# Mutating a minibinder against an OmpA/MotB domain-containing protein

The target is an OmpA/MotB domain-containing protein from Rhodobacterales.

Target sequence: MFRAACLFLCLSAAGAHALDLPGTASETARRRVPFTAQSFPTGPFEGDETARLTLEGDVLHVAYRLPATALTSLQMLSLLRAQLAEEGFDIRFTCADRDCGGFDFRYLLDLLPEPGMHVDLGDFRYLLAVHDEGRAVAVLTSRAPQTGYIQITTVTPAETPEIALRPVDGGQGTGAGASAPTDIAAALAARGRVALDDLSFETGAAALGPGPFSSLVRLAGWLADHPTAHVVLVGHTDTVGSLSGNTALSRQRAEAVRARLVTVHGVDPAQIEAQGVGFLAPRASNATEEGRERNRRVEAVLSSPP

Starting binder: DEEDEEEVEAVIDEIEAKAREVINRYLNGELTDKEEVRGLLQDLMYEAYDLLKGYSQKYIDRMYAKLRAMVAEAKARA

All structures and outcomes here come from computation, not from binding measurements.

## Round 1: Y49N

Problem: Binder Y49, in helix 2, rests against target D120 and L121, hydrogen-bonding to D120 and the L121 backbone. What happens with asparagine?

Solution: Predicted affinity is far lower, and the model finds no reliable pose. This design probably depends on the ring's reach and packing at the target loop. The starting design remains the parent, the best so far.

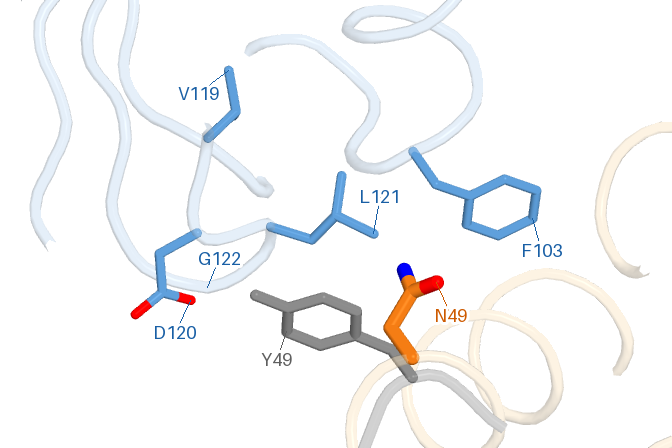
Y49N overlaid on the parent's pose, with the old side chain gray, the new one orange and target residues, including D120 and L121, blue. Here and below, any dashes link polar atoms that lie close in one sampled model; some don't hold up in repeat predictions, and the text doesn't count them.

## Round 2: R20Q

Problem: Binder R20, in helix 1, has no lasting contact with the target. Does trading its charge for neutral glutamine matter?

Solution: Predicted affinity is essentially unchanged, and the parent stays. Q20 makes no steady contact either, which likely explains the indifference.

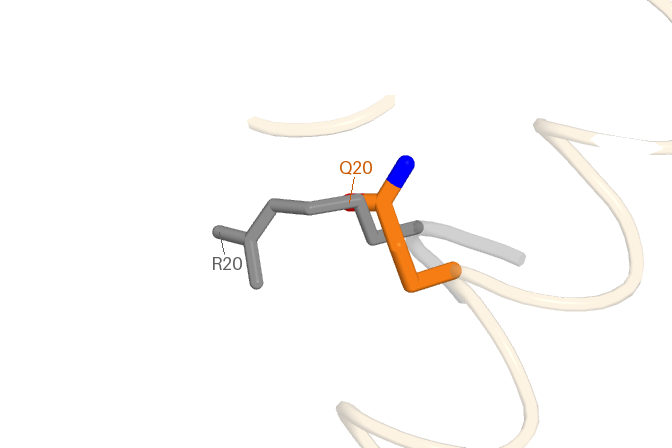
R20Q, with no target residue near enough to draw.

## Round 3: N24D

Problem: Binder N24, also in helix 1, has no steady target partner. What does a negatively charged aspartate do?

Solution: By the model, the variant is about as likely to bind, and it is set aside. D24 gains no partner. Binder Y49 loses its hydrogen bond to the target L121 backbone, suggesting that this bond alone is dispensable.

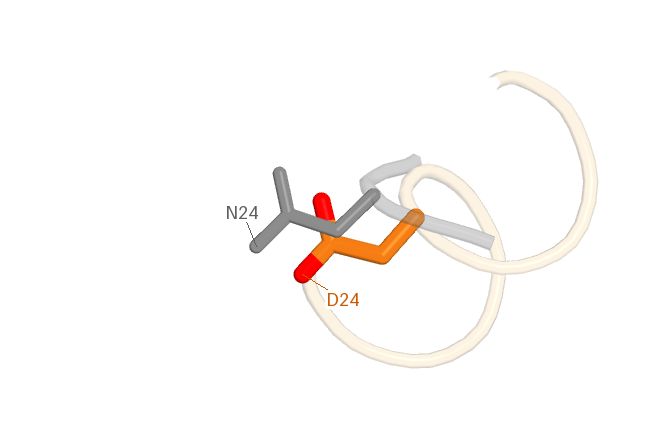
N24D, with no target residue close enough to show.

## Round 4: Y64M

Problem: Binder Y64, in helix 3, lies against target F103, D104 and Y107 and hydrogen-bonds to D104. How does flexible methionine compare?

Solution: The mutation is predicted to destabilize the complex and is dropped. No dependable pose emerges. Methionine is hydrophobic but lacks the ring and hydroxyl that seem to suit this aromatic and acidic patch.

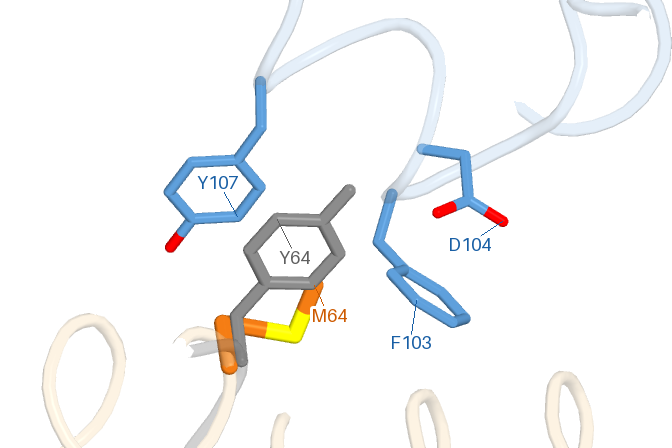
Y64M overlaid on the parent's pose, beside target F103, D104 and Y107.

## Round 5: Y64T

Problem: Threonine offers a hydroxyl on a short side chain. What follows when it replaces binder Y64 against target F103, D104 and Y107?

Solution: This is expected to reduce affinity greatly, so Y64 stays. The binder cannot be placed with confidence. Threonine is probably too short both to reach target D104 and to cover the neighboring rings.

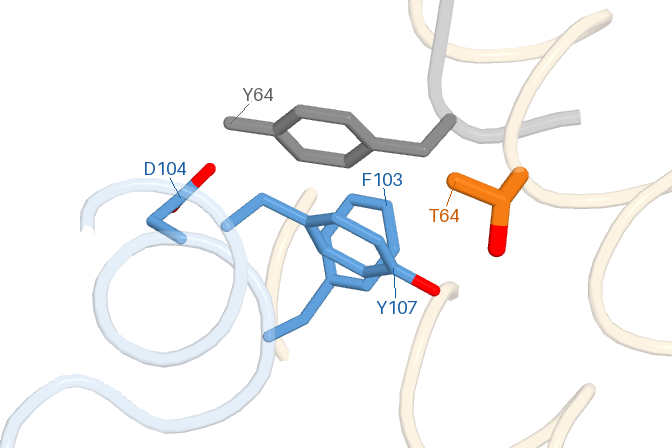
Y64T with target F103, D104 and Y107.

## Round 6: I60V

Problem: Binder I60, in helix 3, only grazes target Y107 and L121. What is the effect of valine, one carbon smaller?

Solution: Predicted affinity holds about level, and the parent keeps I60. V60 grazes the same residues, while packing against target F103 passes from binder Q42 to Y49. The missing carbon apparently contributes little in this pose.

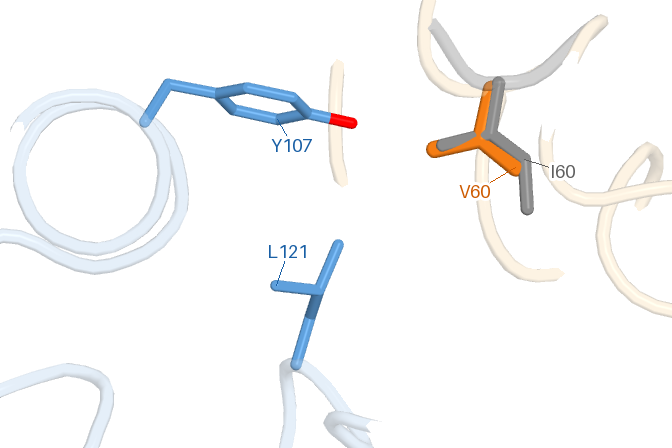
I60V, with the parent overlaid on the new pose, near target Y107 and L121.

## Round 7: Y46W

Problem: Binder Y46, in helix 2, sits against target R98, G102, F103 and L121 and hydrogen-bonds to the L121 backbone. How does the larger tryptophan fare?

Solution: The complex is predicted to be about as stable, and the parent stands. W46 still meets target R98, F103 and L121, but without the hydrogen bond. Binder D43 loses its salt bridge to target R98, and binder Y49 moves its hydrogen bond from the backbone of target L121 to that of G122, packing there too. Retained aromatic packing and the new contacts may offset the losses.

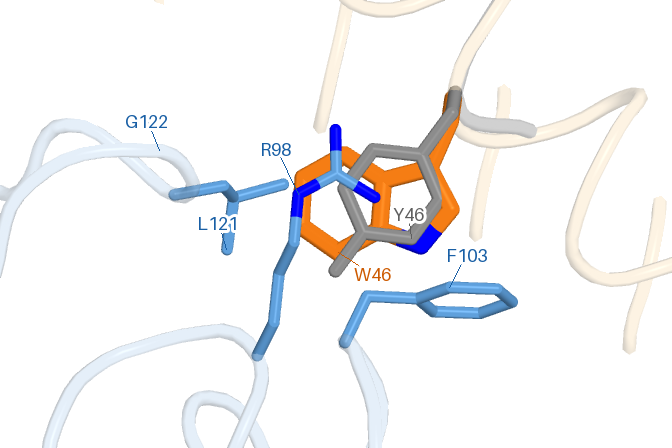
Y46W, with the parent overlaid on the new pose, near target R98, F103, L121 and G122.

## Round 8: Y46D

Problem: Binder Y46 touches the target's positive R98 as well as G102, F103 and L121. What does aspartate do here?

Solution: The variant is less likely to bind, by the model, and is discarded. Its pose is uncertain. Any attraction to target R98 probably cannot repay the loss of a ring against F103 and L121.

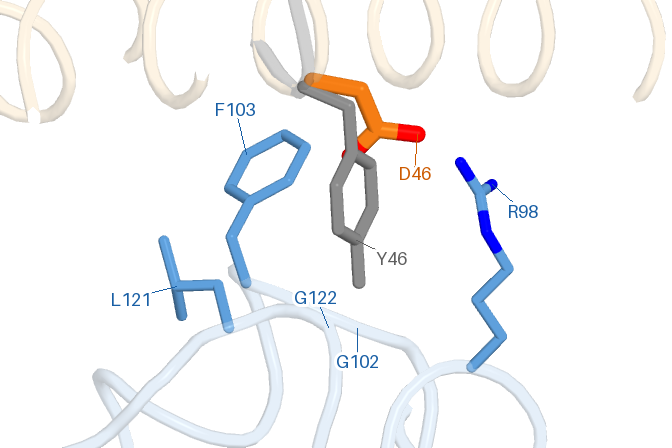
Y46D overlaid on the parent's pose, near target R98, F103 and L121.

## Round 9: K75H

Problem: Binder K75, in helix 3, brushes target D48. Does histidine make a difference?

Solution: No real change in affinity is expected, and K75 remains. H75 has no steady target contact, so the lysine's light touch probably adds little.

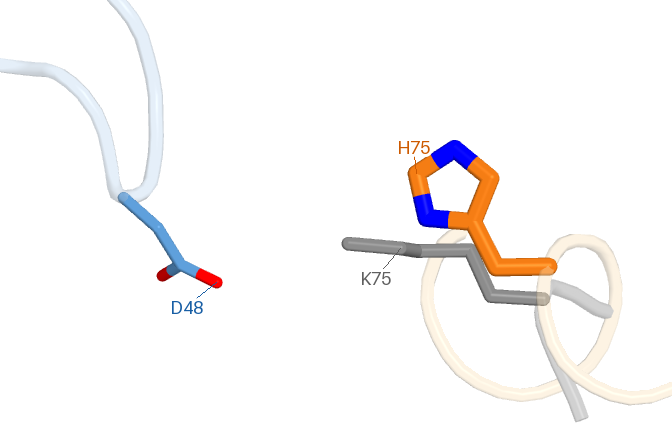
K75H with target D48.

## Round 10: Y64I

Problem: Isoleucine is branched and hydrophobic. How does it perform in place of binder Y64, against target F103, D104 and Y107?

Solution: Predicted affinity is lower, leaving the parent in place. The model settles on no trustworthy pose. Together with methionine and threonine, this suggests that neither hydrophobicity nor a hydroxyl alone replaces tyrosine here.

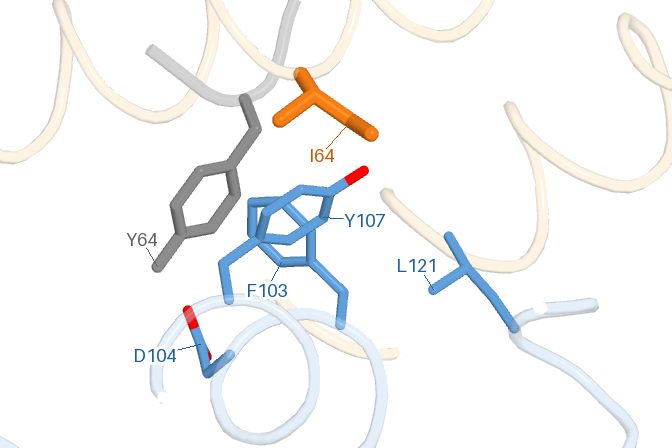
Y64I with target F103, D104, Y107 and L121.

## Round 11: I15Y

Problem: Binder I15, in helix 1, makes no persistent target contact. What comes of a bulkier tyrosine?

Solution: The mutation is predicted to stabilize the complex, and this variant becomes the parent. Y15 has no steady target contact either, so the contacts do not explain the gain. An effect on the binder's own helix packing is one possibility.

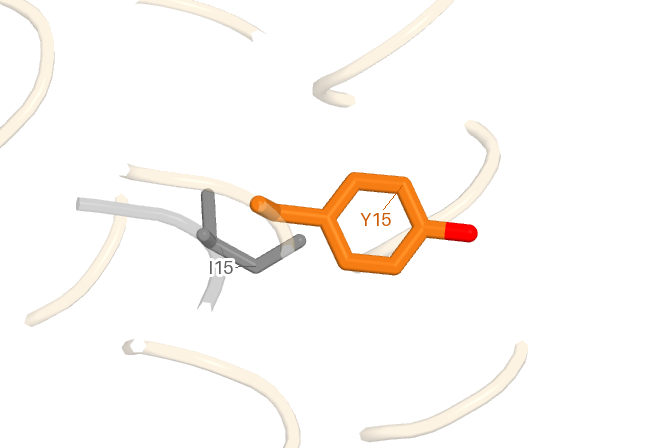
I15Y, with no target residue within drawing range.

## Round 12: Y46D

Problem: In the parent carrying Y15, binder Y46 still contacts target R98, G102, F103 and L121. How does aspartate fare in this background?

Solution: Predicted affinity is much lower, and Y46 is retained. Again no reliable pose appears, consistent with this site favoring a large aromatic surface over a small charged group.

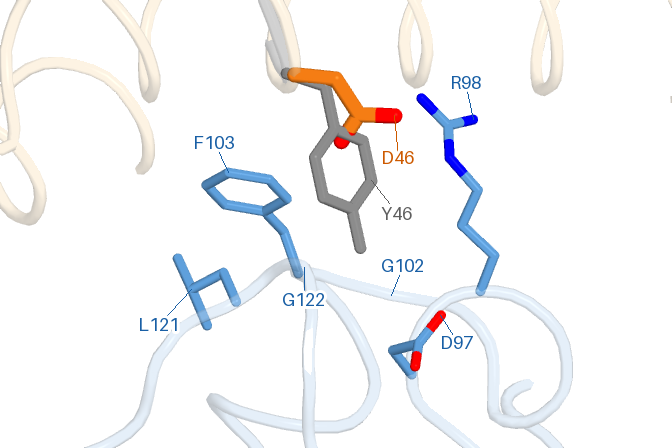
Y46D overlaid on the parent's pose, with target residues including R98, F103 and L121.

## Round 13: Q42Y

Problem: In the current parent, binder Q42, in helix 2, only skims target R98, G101, G102 and F103. What does tyrosine change?

Solution: It is expected to enhance affinity, and the parent becomes I15Y/Q42Y. The pose shifts, with Y42 lying against target F103 and hydrogen-bonding to D104 and the G101 backbone. Binder Y46 also gains a hydrogen bond to the target F103 backbone. A ring tipped with a hydroxyl likely suits the adjacent aromatic and acidic side chains.

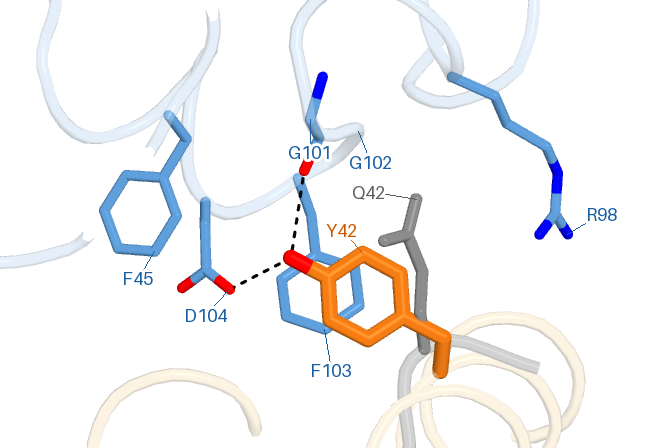
Q42Y among target residues including G101, F103 and D104.

## Round 14: Y49N

Problem: Binder Y49 now packs against target L121 and hydrogen-bonds to its backbone, but no longer engages D120. What does asparagine do in this parent?

Solution: Predicted affinity is higher, and the mutation is carried forward. The pose shifts again. N49 keeps both kinds of contact with target L121 and hydrogen-bonds to D120. Binder K53 gains a salt bridge to target D120, while binder S56 and the Q57 backbone gain hydrogen bonds to target E114. In exchange, binder Y42 loses its bond to target G101, and binder Y46 its bond and packing with target L121.

The same mutation sharply lowers predicted affinity in round 1. Plausibly, I15Y/Q42Y anchors the binder well enough to spare this ring, letting a shorter polar residue settle against the target loop.

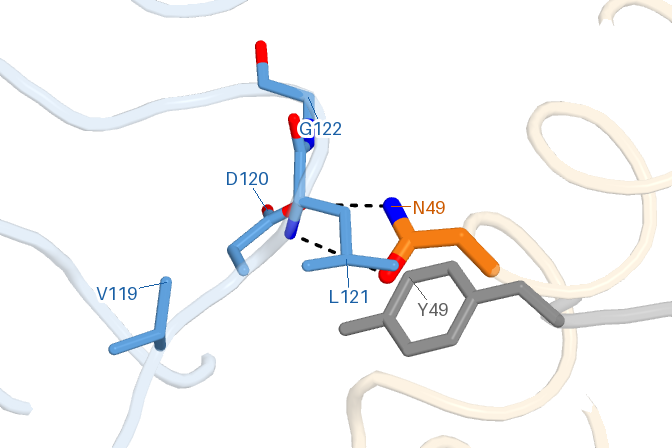
Y49N with target V119, D120, L121 and G122.

## The resulting design

The best design overall carries I15Y/Q42Y/Y49N. Its predicted affinity is far higher than the starting binder's, and its interface is modelled with confidence.

Final binder: DEEDEEEVEAVIDEYEAKAREVINRYLNGELTDKEEVRGLLYDLMYEANDLLKGYSQKYIDRMYAKLRAMVAEAKARA

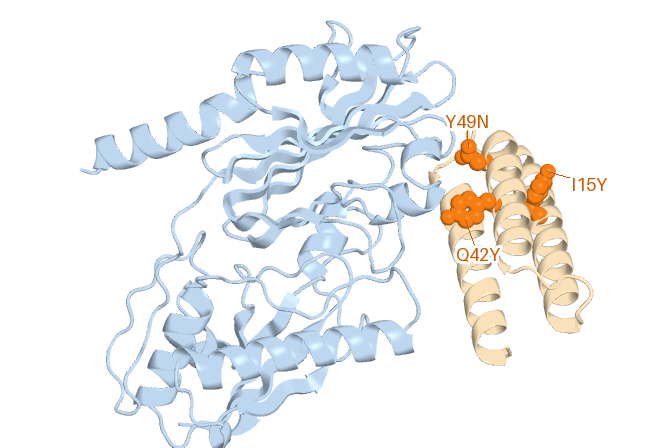
The whole final complex, with the target pale blue, the binder pale orange and the I15Y/Q42Y/Y49N side chains as orange spheres.

## What this target wants from a binder

The predictions favor aromatic and hydrophobic side chains around target F103, supplied by binder Y42, M45, Y46, Y64 and L67. Tyrosine suits binder positions 42 and 64, where it also hydrogen-bonds to target D104. Binder position 46 appears to need a large ring, with tryptophan matching tyrosine in the starting design.

Along the target loop from E114 to L121, the favored contacts are largely polar. Binder N49 and K53 engage target D120, binder S56 and Q57 engage target E114, and binder I60 adds packing against target L121. Elsewhere, binder D61 hydrogen-bonds to target Y107, and binder R68 pairs with target D104. Of these binder positions, only 49 and 60 are probed by mutation.

The predictions argue against aspartate at binder position 46 and against methionine, isoleucine or threonine at 64. They favor tyrosine at 15, though it has no steady target contact. They favor asparagine at 49 with Y15 and Y42 present and strongly disfavor it in the starting design, so a mutation is worth judging again once the pose has moved.